Engineer: A helical glutamate, touched by neighbouring residues of one binder loop, marks this site on Immunity protein 7 of a Hymenobacter polymorphic toxin system.

The target is: MVEIHGWITLRYSDYHSEEAPQREFIARFKSYLEQTNIWPGFAHLCQLTVYNGMECFTITAQHNHPGQPFYPLEIFTWVAQESTGSYGLLHFHDDEDRALHNEFQVYVLKRGKLSKAADTFLSPYVEEVEREYDEENPPLD

The starting nanobody is: QLQLVESGGGLVQAGGSMRLSCAASRNIVAYYVGWHRQAPGKQRELVAKIFYGVTGYADSVKGRFTISRDNTKNTVYLQMNSLKVEDTAVYYCAAGEEYEEYDYWGQGTQVTVSS

Predicted starting complex, target first:
């Protein structure tokens, strides 16, 4: 199972905020989402909102592995290619990953780049987010 | 580990078309794949890239080149139309597991565009 949490502040340019290029970028992003297989099966898991004058994209999902081609990483990749001002995080945990099952995996979007980073807040997953196993009081399920 | 083999290069007249193929030794669905080229005396440059359904192109080839993939054959293609003498180069297929990091490279295929 893959647990996914992601957000993007959508800004076309990392230098100047011009209304027309920004508006066109947001229109292209909406068109991208509608034209991919992501939107028909993904619409209720994603939101594009305006908060305090800024467009924000969010995604929260859980999938059985293997994932579809429309993984949130595909969306983050598109935004990295189509803008230099967008920034955000994709944070996910795959409990079936051989090497990383006890780690959150993090991708950092900024300045037209998408890079992997270590999670120093919620990893190692079991130690940080679960109670230690108690043999005298085992979990019911 | 991952091996990439380019094919489809050769000689073509200006204005012509050509399709390059990049065959992978295993499934590359989750890889970032790019076509790069290197002309004599120049540095290697990214020409086109693909990740799932997301594609990107260098400005010099936008509208003329198209990158695509066939997951059933583990193959990535570069369709080159309206070829120019300036497109003459060795074309390399490259792949990596992270954005814009290409760790695996093919041997290259020569494309020569004559006037």
């Amino acid at each position: 199972m893959v647990e996914i949490h992601g957000w993007i502040t959508l800004r076309y340019s990392d230098y100047h905020s011009e209304e027309a290029p920004q508006r066109e970028f947001i229109a292209r992003f909406k068109s991208y989402l509608e034209q991919t297989n992501i939107w028909p099966g993904f619409a209720h898991l994603c939101q594009l909102t305006v908060y305090n004058g800024m467009e924000c994209f969010t995604i929260t999902a859980q999938h059985n592995h293997p994932g579809q081609p429309f993984y949130p990483l595909e969306i983050f990749t598109w935004v990295a290619q189509e803008s230099t001002g967008s920034y955000g995080l994709l944070h996910f945990h795959d409990d079936e990953d051989r090497a990383l099952h006890n780690e959150f995996q993090v991708y950092v979007l900024k300045r037209g780049k998408l890079s992997k980073a270590a999670d120093t807040f919620l990893s190692p997953y079991v130690e940080e987010v679960e109670r230690e196993y108690d043999e005298e009081n085992p979990p019911l399920d | 580990q991952l091996q990439l083999v380019e094919s489809g290069g050769g000689l073509v007249q200006a204005g012509g078309s050509m399709r390059l193929s990049c065959a992978a030794s295993r499934n590359i669905v989750a890889y970032y794949v790019g076509w790069h080229r290197q002309a004599p005396g120049k540095q290697r440059e990214l020409v086109a890239k693909i990740f799932y359904g997301v594609t990107g192109y260098a400005d010099s080839v936008k509208g003329r080149f198209t990158i695509s993939r066939d997951n059933t054959k583990n193959t990535v293609y570069l369709q080159m139309n309206s070829l120019k003498v300036e497109d003459t180069a060795v074309y390399y297929c490259a792949a990596g597991e992270e954005y814009e990091e290409y760790d695996y490279w093919g041997q290259g295929t020569q494309v020569t565009v004559s006037s």

Analyst: That is the target's Glu74, numbering each chain sequentially rather than by an antibody scheme. Every structure and binding outcome here comes from computation, not measurement.

Engineer: What does F51N do in CDR2?

Analyst: It is predicted to be deleterious. The binder's Phe51 rests against target Leu73, Glu74 and Thr77, while the variant has no reliable placement. A small amide probably cannot replace the ring's broad surface.

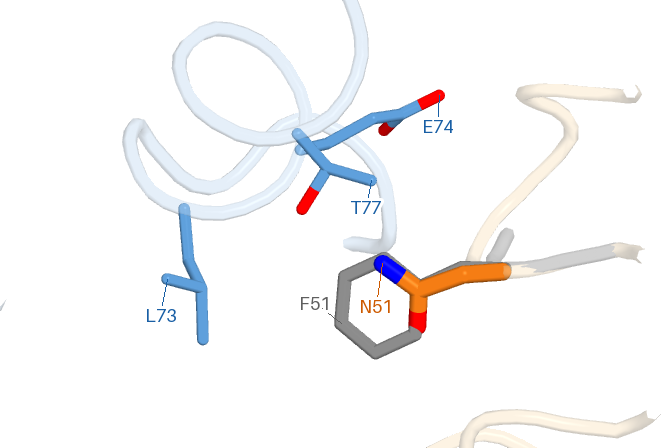
F51N is overlaid on the earlier pose, with the old side chain gray, the new one orange and target Leu73, Glu74 and Thr77 blue. Throughout, dashed lines are the polar contacts of just the one model drawn; only those that persist from model to model count as bonds in the text.

Engineer: And Y52V, next door?

Analyst: That scores below the start. Tyr52 lies against the target's Pro69 and Glu74. Valine may be too short to span them, though its position is uncertain.

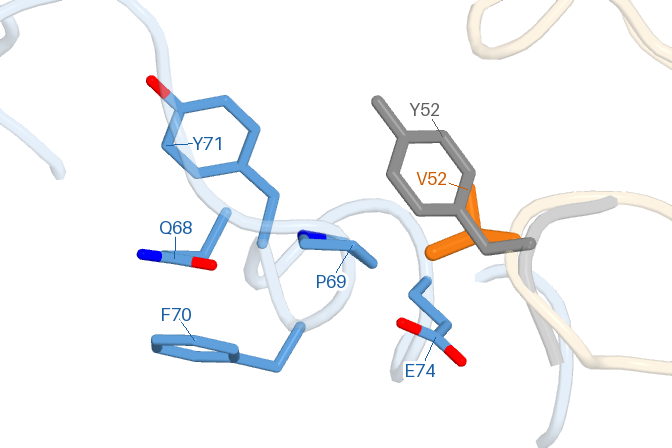
Y52V is overlaid on the earlier pose near target Pro69 and Glu74.

Engineer: How does Y99W fare in CDR3?

Analyst: It underperforms in silico. Tyr99 sits between the target's helical Thr77 and Ala80 and its strand residues Lys113 and Leu114. No dependable pose emerges with tryptophan, which may be too bulky.

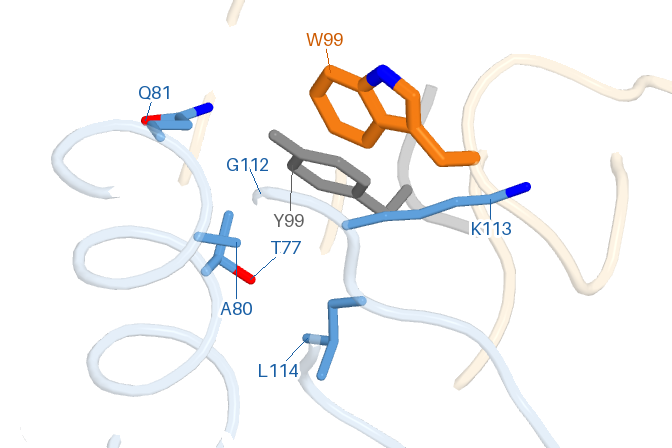
Y99W appears with target Thr77, Ala80, Lys113 and Leu114.

Engineer: What about F51W+Y52H+G53W+V54K?

Analyst: This variant is expected to be a weaker binder. The original residues all meet target Glu74, and Val54 also touches the target's Tyr32, Thr77 and Trp78. The new contacts are unresolved, and no single substitution can be blamed.

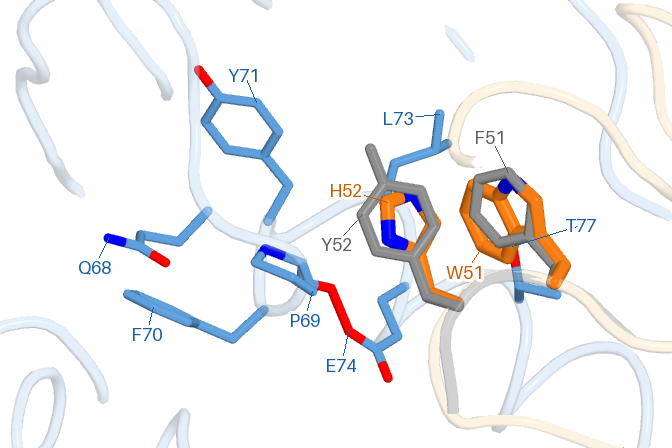
F51W+Y52H is overlaid on the earlier pose beside target Pro69, Leu73, Glu74 and Thr77.

Engineer: What happens with K49H in CDR2?

Analyst: It is predicted to be neutral, so the start remains the running best. Lys49 leans on target Gln81. Histidine might offer a similar polar contact, but cannot be placed with confidence.

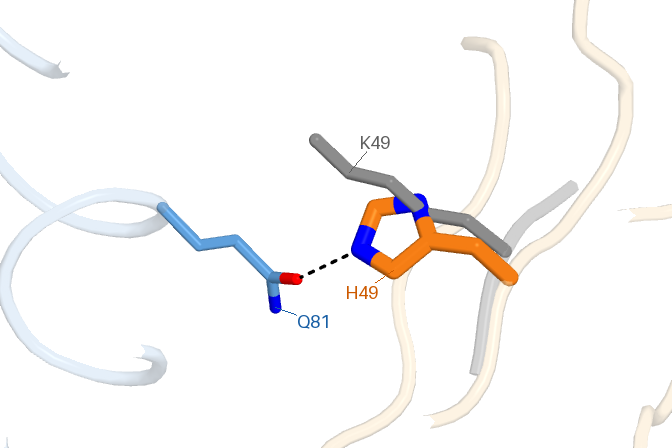
K49H is shown beside target Gln81.

Engineer: And T55I, in the same loop?

Analyst: It scores far above the start and becomes the running best. Both threonine and isoleucine hydrogen-bond to target Gln81 through the backbone, so the contacts do not explain the gain. Isoleucine keeps the branched shape without the hydroxyl, which might suit the loop.

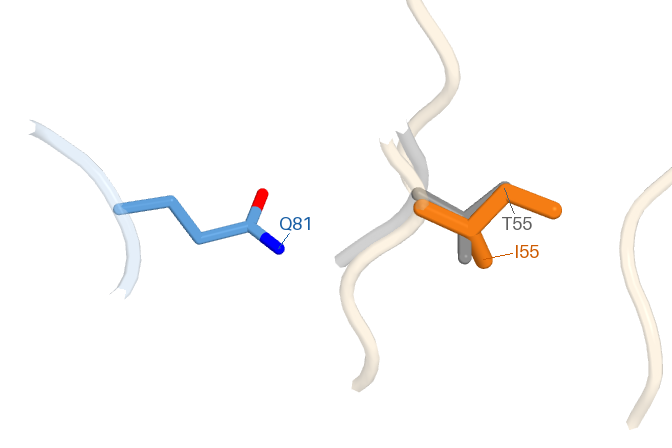
T55I is drawn with target Gln81.

Engineer: What comes of V29A+A30N+G53R+G56N?

Analyst: The set is predicted to be beneficial and is carried forward. Arg53 keeps glycine's backbone hydrogen bond to target Glu74 and adds packing and a salt bridge there. It also touches target Thr36 and hydrogen-bonds to its backbone. Asn56 rests on target Gln81, which glycine only grazes. In CDR1, Ala29 loses a faint touch on target Gln68, and position 30 has no steady contact either way. Arginine's charge pairing is a plausible contributor, but this trial does not isolate it.

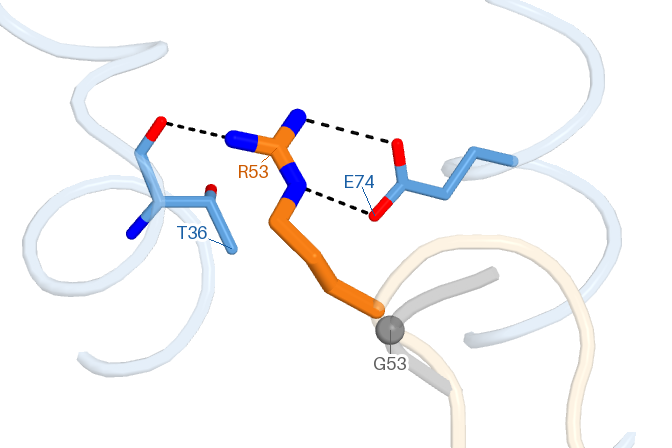
G53R appears with target Thr36 and Glu74.

Engineer: What if N56G restores that glycine?

Analyst: It outperforms the running best in silico and takes its place. Contact with target Gln81 shrinks to a graze, so more contact need not be better. Glycine's backbone freedom may suit this part of CDR2.

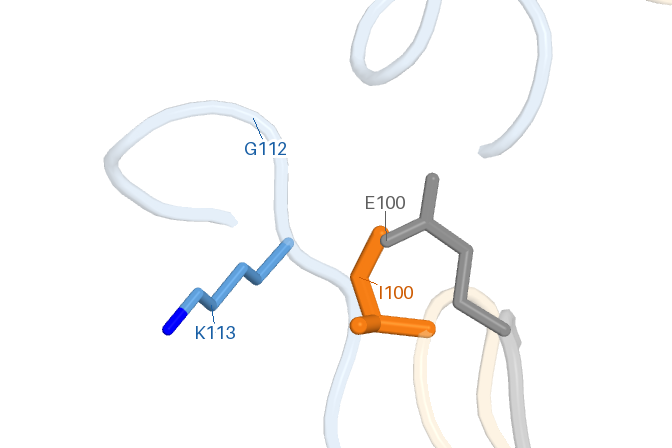
N56G is shown near target Gln81 and Glu82.

Engineer: How about E100I in CDR3?

Analyst: It is expected to be a much weaker binder. Glu100 forms a salt bridge with target Lys113, whereas isoleucine merely rests against it, and Tyr99 loses its contact with that lysine. The binder's Glu97 gains a salt bridge to target Lys116, and its Glu98 meets target Ser115 and the Lys116 backbone, apparently without compensating.

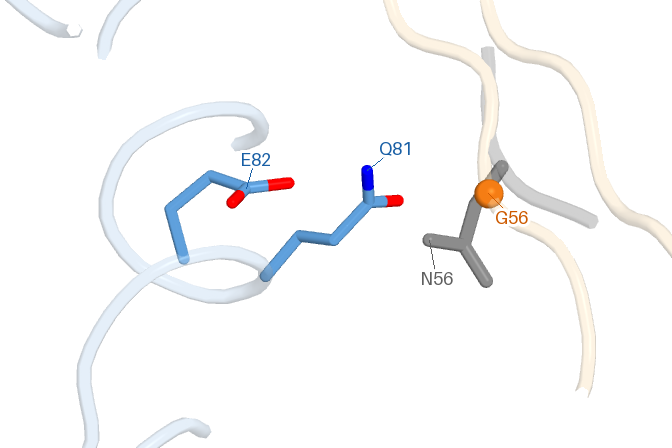
E100I is drawn beside target Gly112 and Lys113.

Engineer: Back in CDR2, what does R53Y do?

Analyst: It scores far below the running best. Tyrosine retains the backbone hydrogen bond and packing at target Glu74, but loses the salt bridge and the contact with target Thr36. This suggests that arginine's charge and reach matter more than bulk.

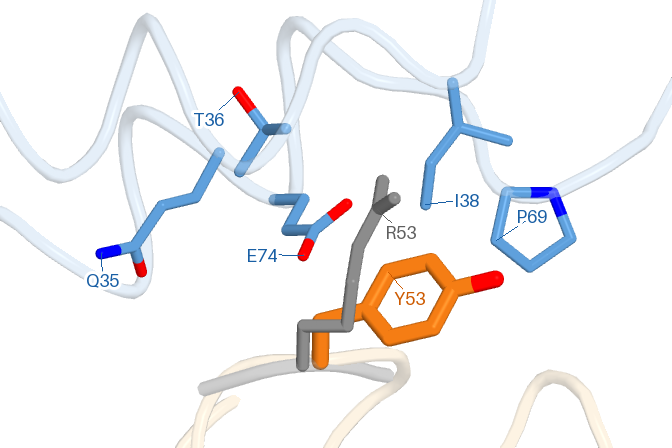
R53Y appears with target Thr36, Ile38 and Glu74.

Engineer: And V54Q?

Analyst: The substitution is predicted to be strongly deleterious. Val54 nestles among the target's Tyr32, Glu74, Thr77 and Trp78. The variant lacks a trustworthy pose, but a longer, polar side chain probably fits this partly aromatic niche poorly.

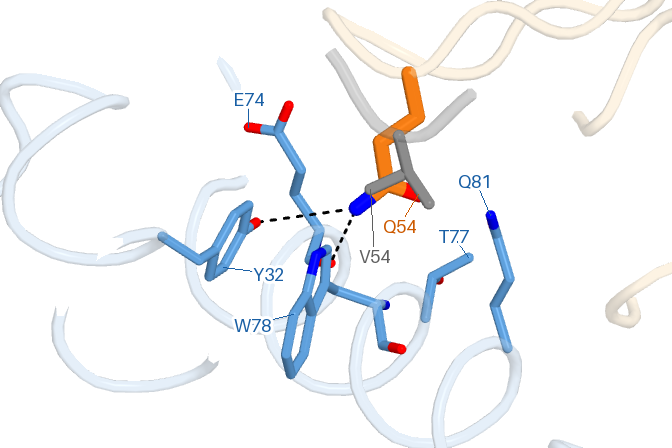
V54Q is shown among target Tyr32, Glu74, Thr77 and Trp78.

Engineer: What about Y32N, in the binder's CDR1?

Analyst: It underperforms badly in silico. The binder's Tyr32 both presses against target Thr77 and hydrogen-bonds to it. Asparagine can form hydrogen bonds too, but likely falls short of the threonine; its placement is unsettled.

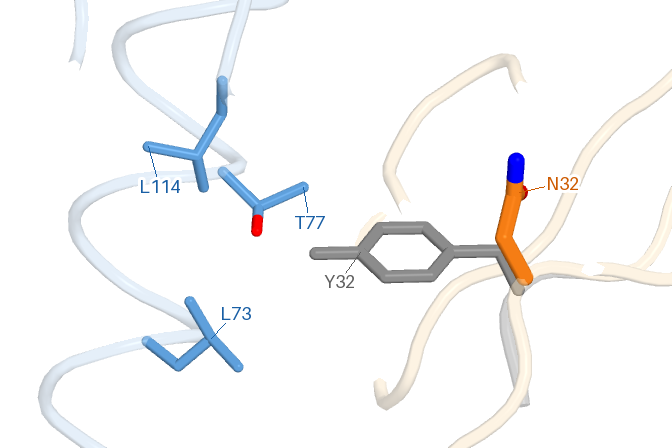
Y32N is drawn with target Leu73, Thr77 and Leu114.

Engineer: How does N30Y+F51L+G56A+Y99L compare?

Analyst: It scores far below the running best. Asn30 and Gly56 only brush target Gln68 and Gln81, respectively, while Phe51 and Tyr99 both pack around target Thr77. Losing those rings is a plausible cause, but the substitutions come together and yield no clear pose.

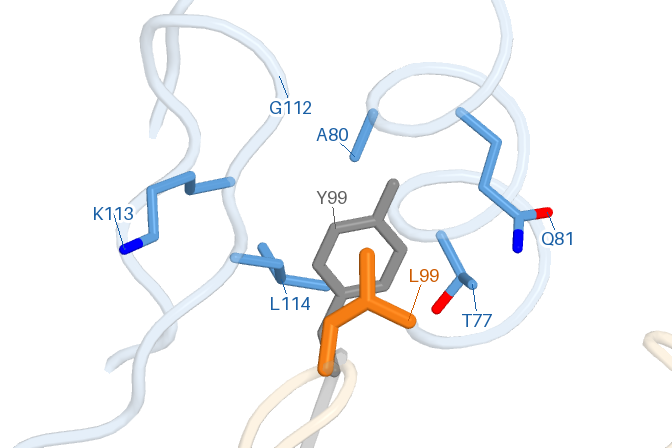
Y99L appears with target Thr77, Ala80, Lys113 and Leu114.

Engineer: And Y99T alone?

Analyst: That is expected to be a weaker binder. Thr99 touches target Leu114 and hydrogen-bonds with its backbone, but gives up target Thr77, Ala80 and Lys113. Elsewhere, binder Val54, Glu97 and Glu98 gain contacts with target Gln81, Lys116 and Ser115, respectively. Since tryptophan also falls behind, tyrosine's particular size and shape seem to suit the gap between helix and strand.

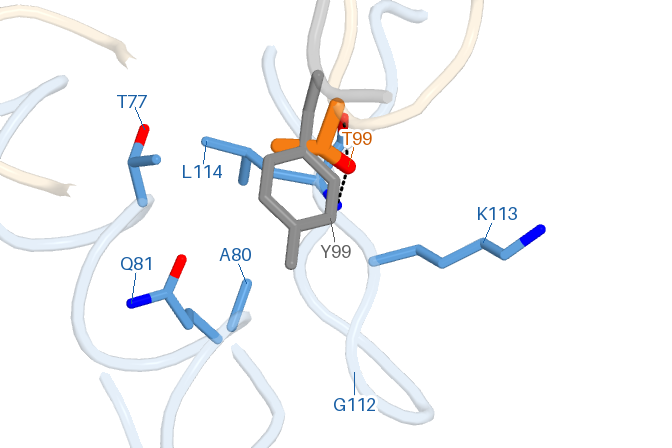
Y99T is shown with target Thr77, Ala80, Lys113 and Leu114.

Engineer: What is the result for Y52F+V54T+G56Y+E98S?

Analyst: Together they are predicted to be highly deleterious. They remove a hydroxyl from the ring on target Pro69, add one near target Trp78, put bulk near target Gln81 and drop a charge that skims target Lys116. Without a reliable pose or these substitutions singly, the cause stays open.

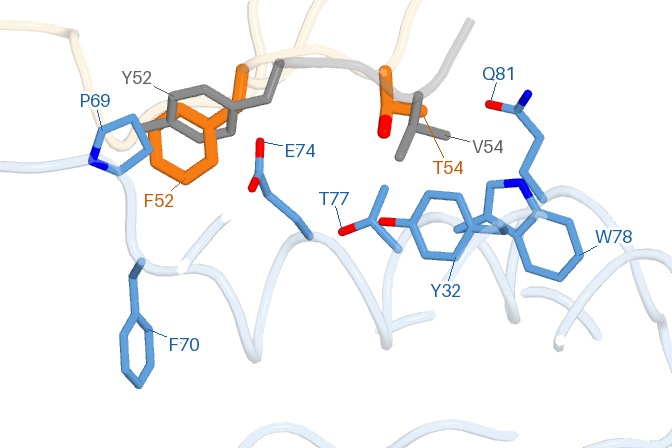
Y52F+V54T is drawn with target Tyr32, Pro69, Glu74 and Trp78.

Engineer: What does K49L do?

Analyst: It underperforms by a wide margin in silico. Lysine's contact with target Gln81 dwindles to a light touch with leucine. As histidine is tolerated, albeit in the starting design, this position may prefer a polar side chain.

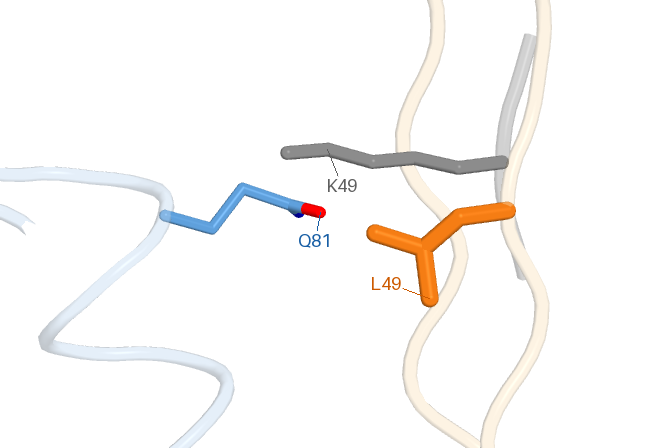
K49L appears beside target Gln81.

Engineer: And Y52R?

Analyst: It is expected to be a far weaker binder. Arginine stays against target Glu74 and adds a salt bridge, but trades target Pro69 for Phe70. Binder Tyr99 also gains a hydrogen bond to the backbone of target Gly112. Taken with valine's result, this suggests that a ring against the proline is worth more than another charge pair.

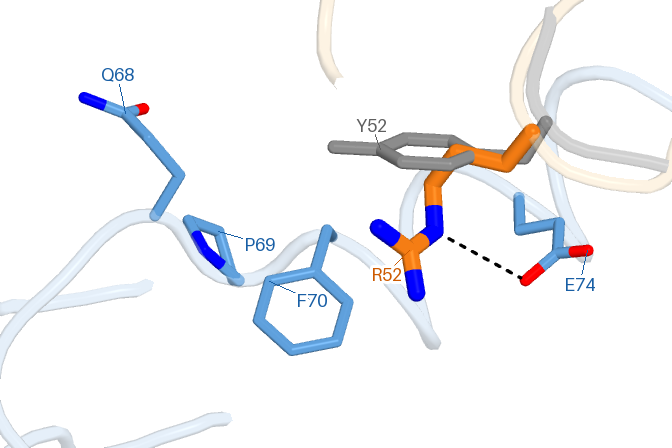
Y52R is shown with target Pro69, Phe70 and Glu74.

Engineer: How does V54G+I55Q+G56H+E98W fare?

Analyst: It scores far below the running best. It removes valine's side chain from beside the target's Tyr32 and Trp78, replaces the favored Ile55 and Gly56 near target Gln81, and swaps the glutamate grazing target Lys116 for a large ring. The new arrangement is uncertain, as is each substitution's share.

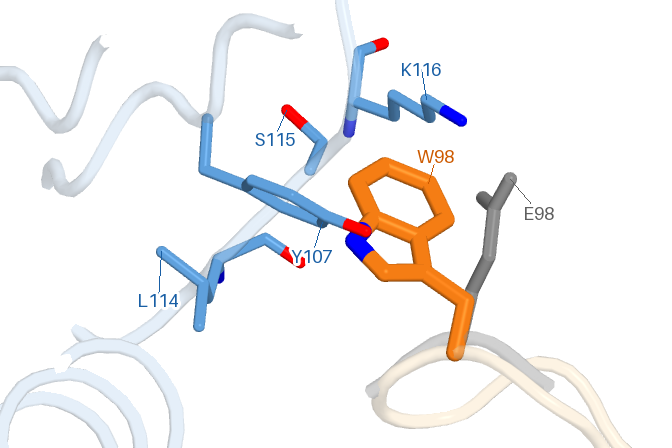
E98W is overlaid on the earlier pose near target Tyr107, Leu114, Ser115 and Lys116.

Engineer: Which design is best overall?

Analyst: The one carrying V29A+A30N+G53R+T55I, with Gly56 restored. It scores far above the start, and its predicted interface is moderately confident.

Its sequence is: QLQLVESGGGLVQAGGSMRLSCAASRNIANYYVGWHRQAPGKQRELVAKIFYRVIGYADSVKGRFTISRDNTKNTVYLQMNSLKVEDTAVYYCAAGEEYEEYDYWGQGTQVTVSS

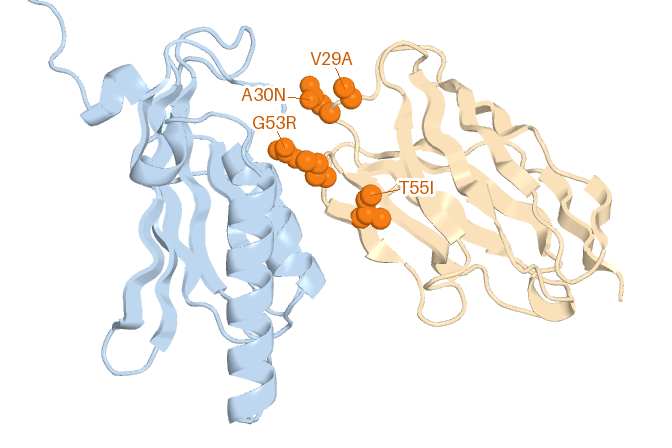
The final complex shows the target in pale blue and the binder in pale orange, with side chains that differ from the start as orange spheres.

Engineer: So what does this target want from a binder?

Analyst: The predictions favor aromatic rings around the target's Thr77, supplied by binder Tyr32, Phe51 and Tyr99, plus Tyr52 against target Pro69. They favor compact, nonpolar Val54 beside target Trp78, and complementary charges: Arg53 for target Glu74 and Glu100 for target Lys113. Near target Gln81, they prefer isoleucine at 55, glycine at 56 and a polar residue such as lysine at 49. They argue against shrinking those rings, enlarging Tyr99, making position 54 polar or removing either charge, even when new hydrogen bonds or salt bridges appear in return.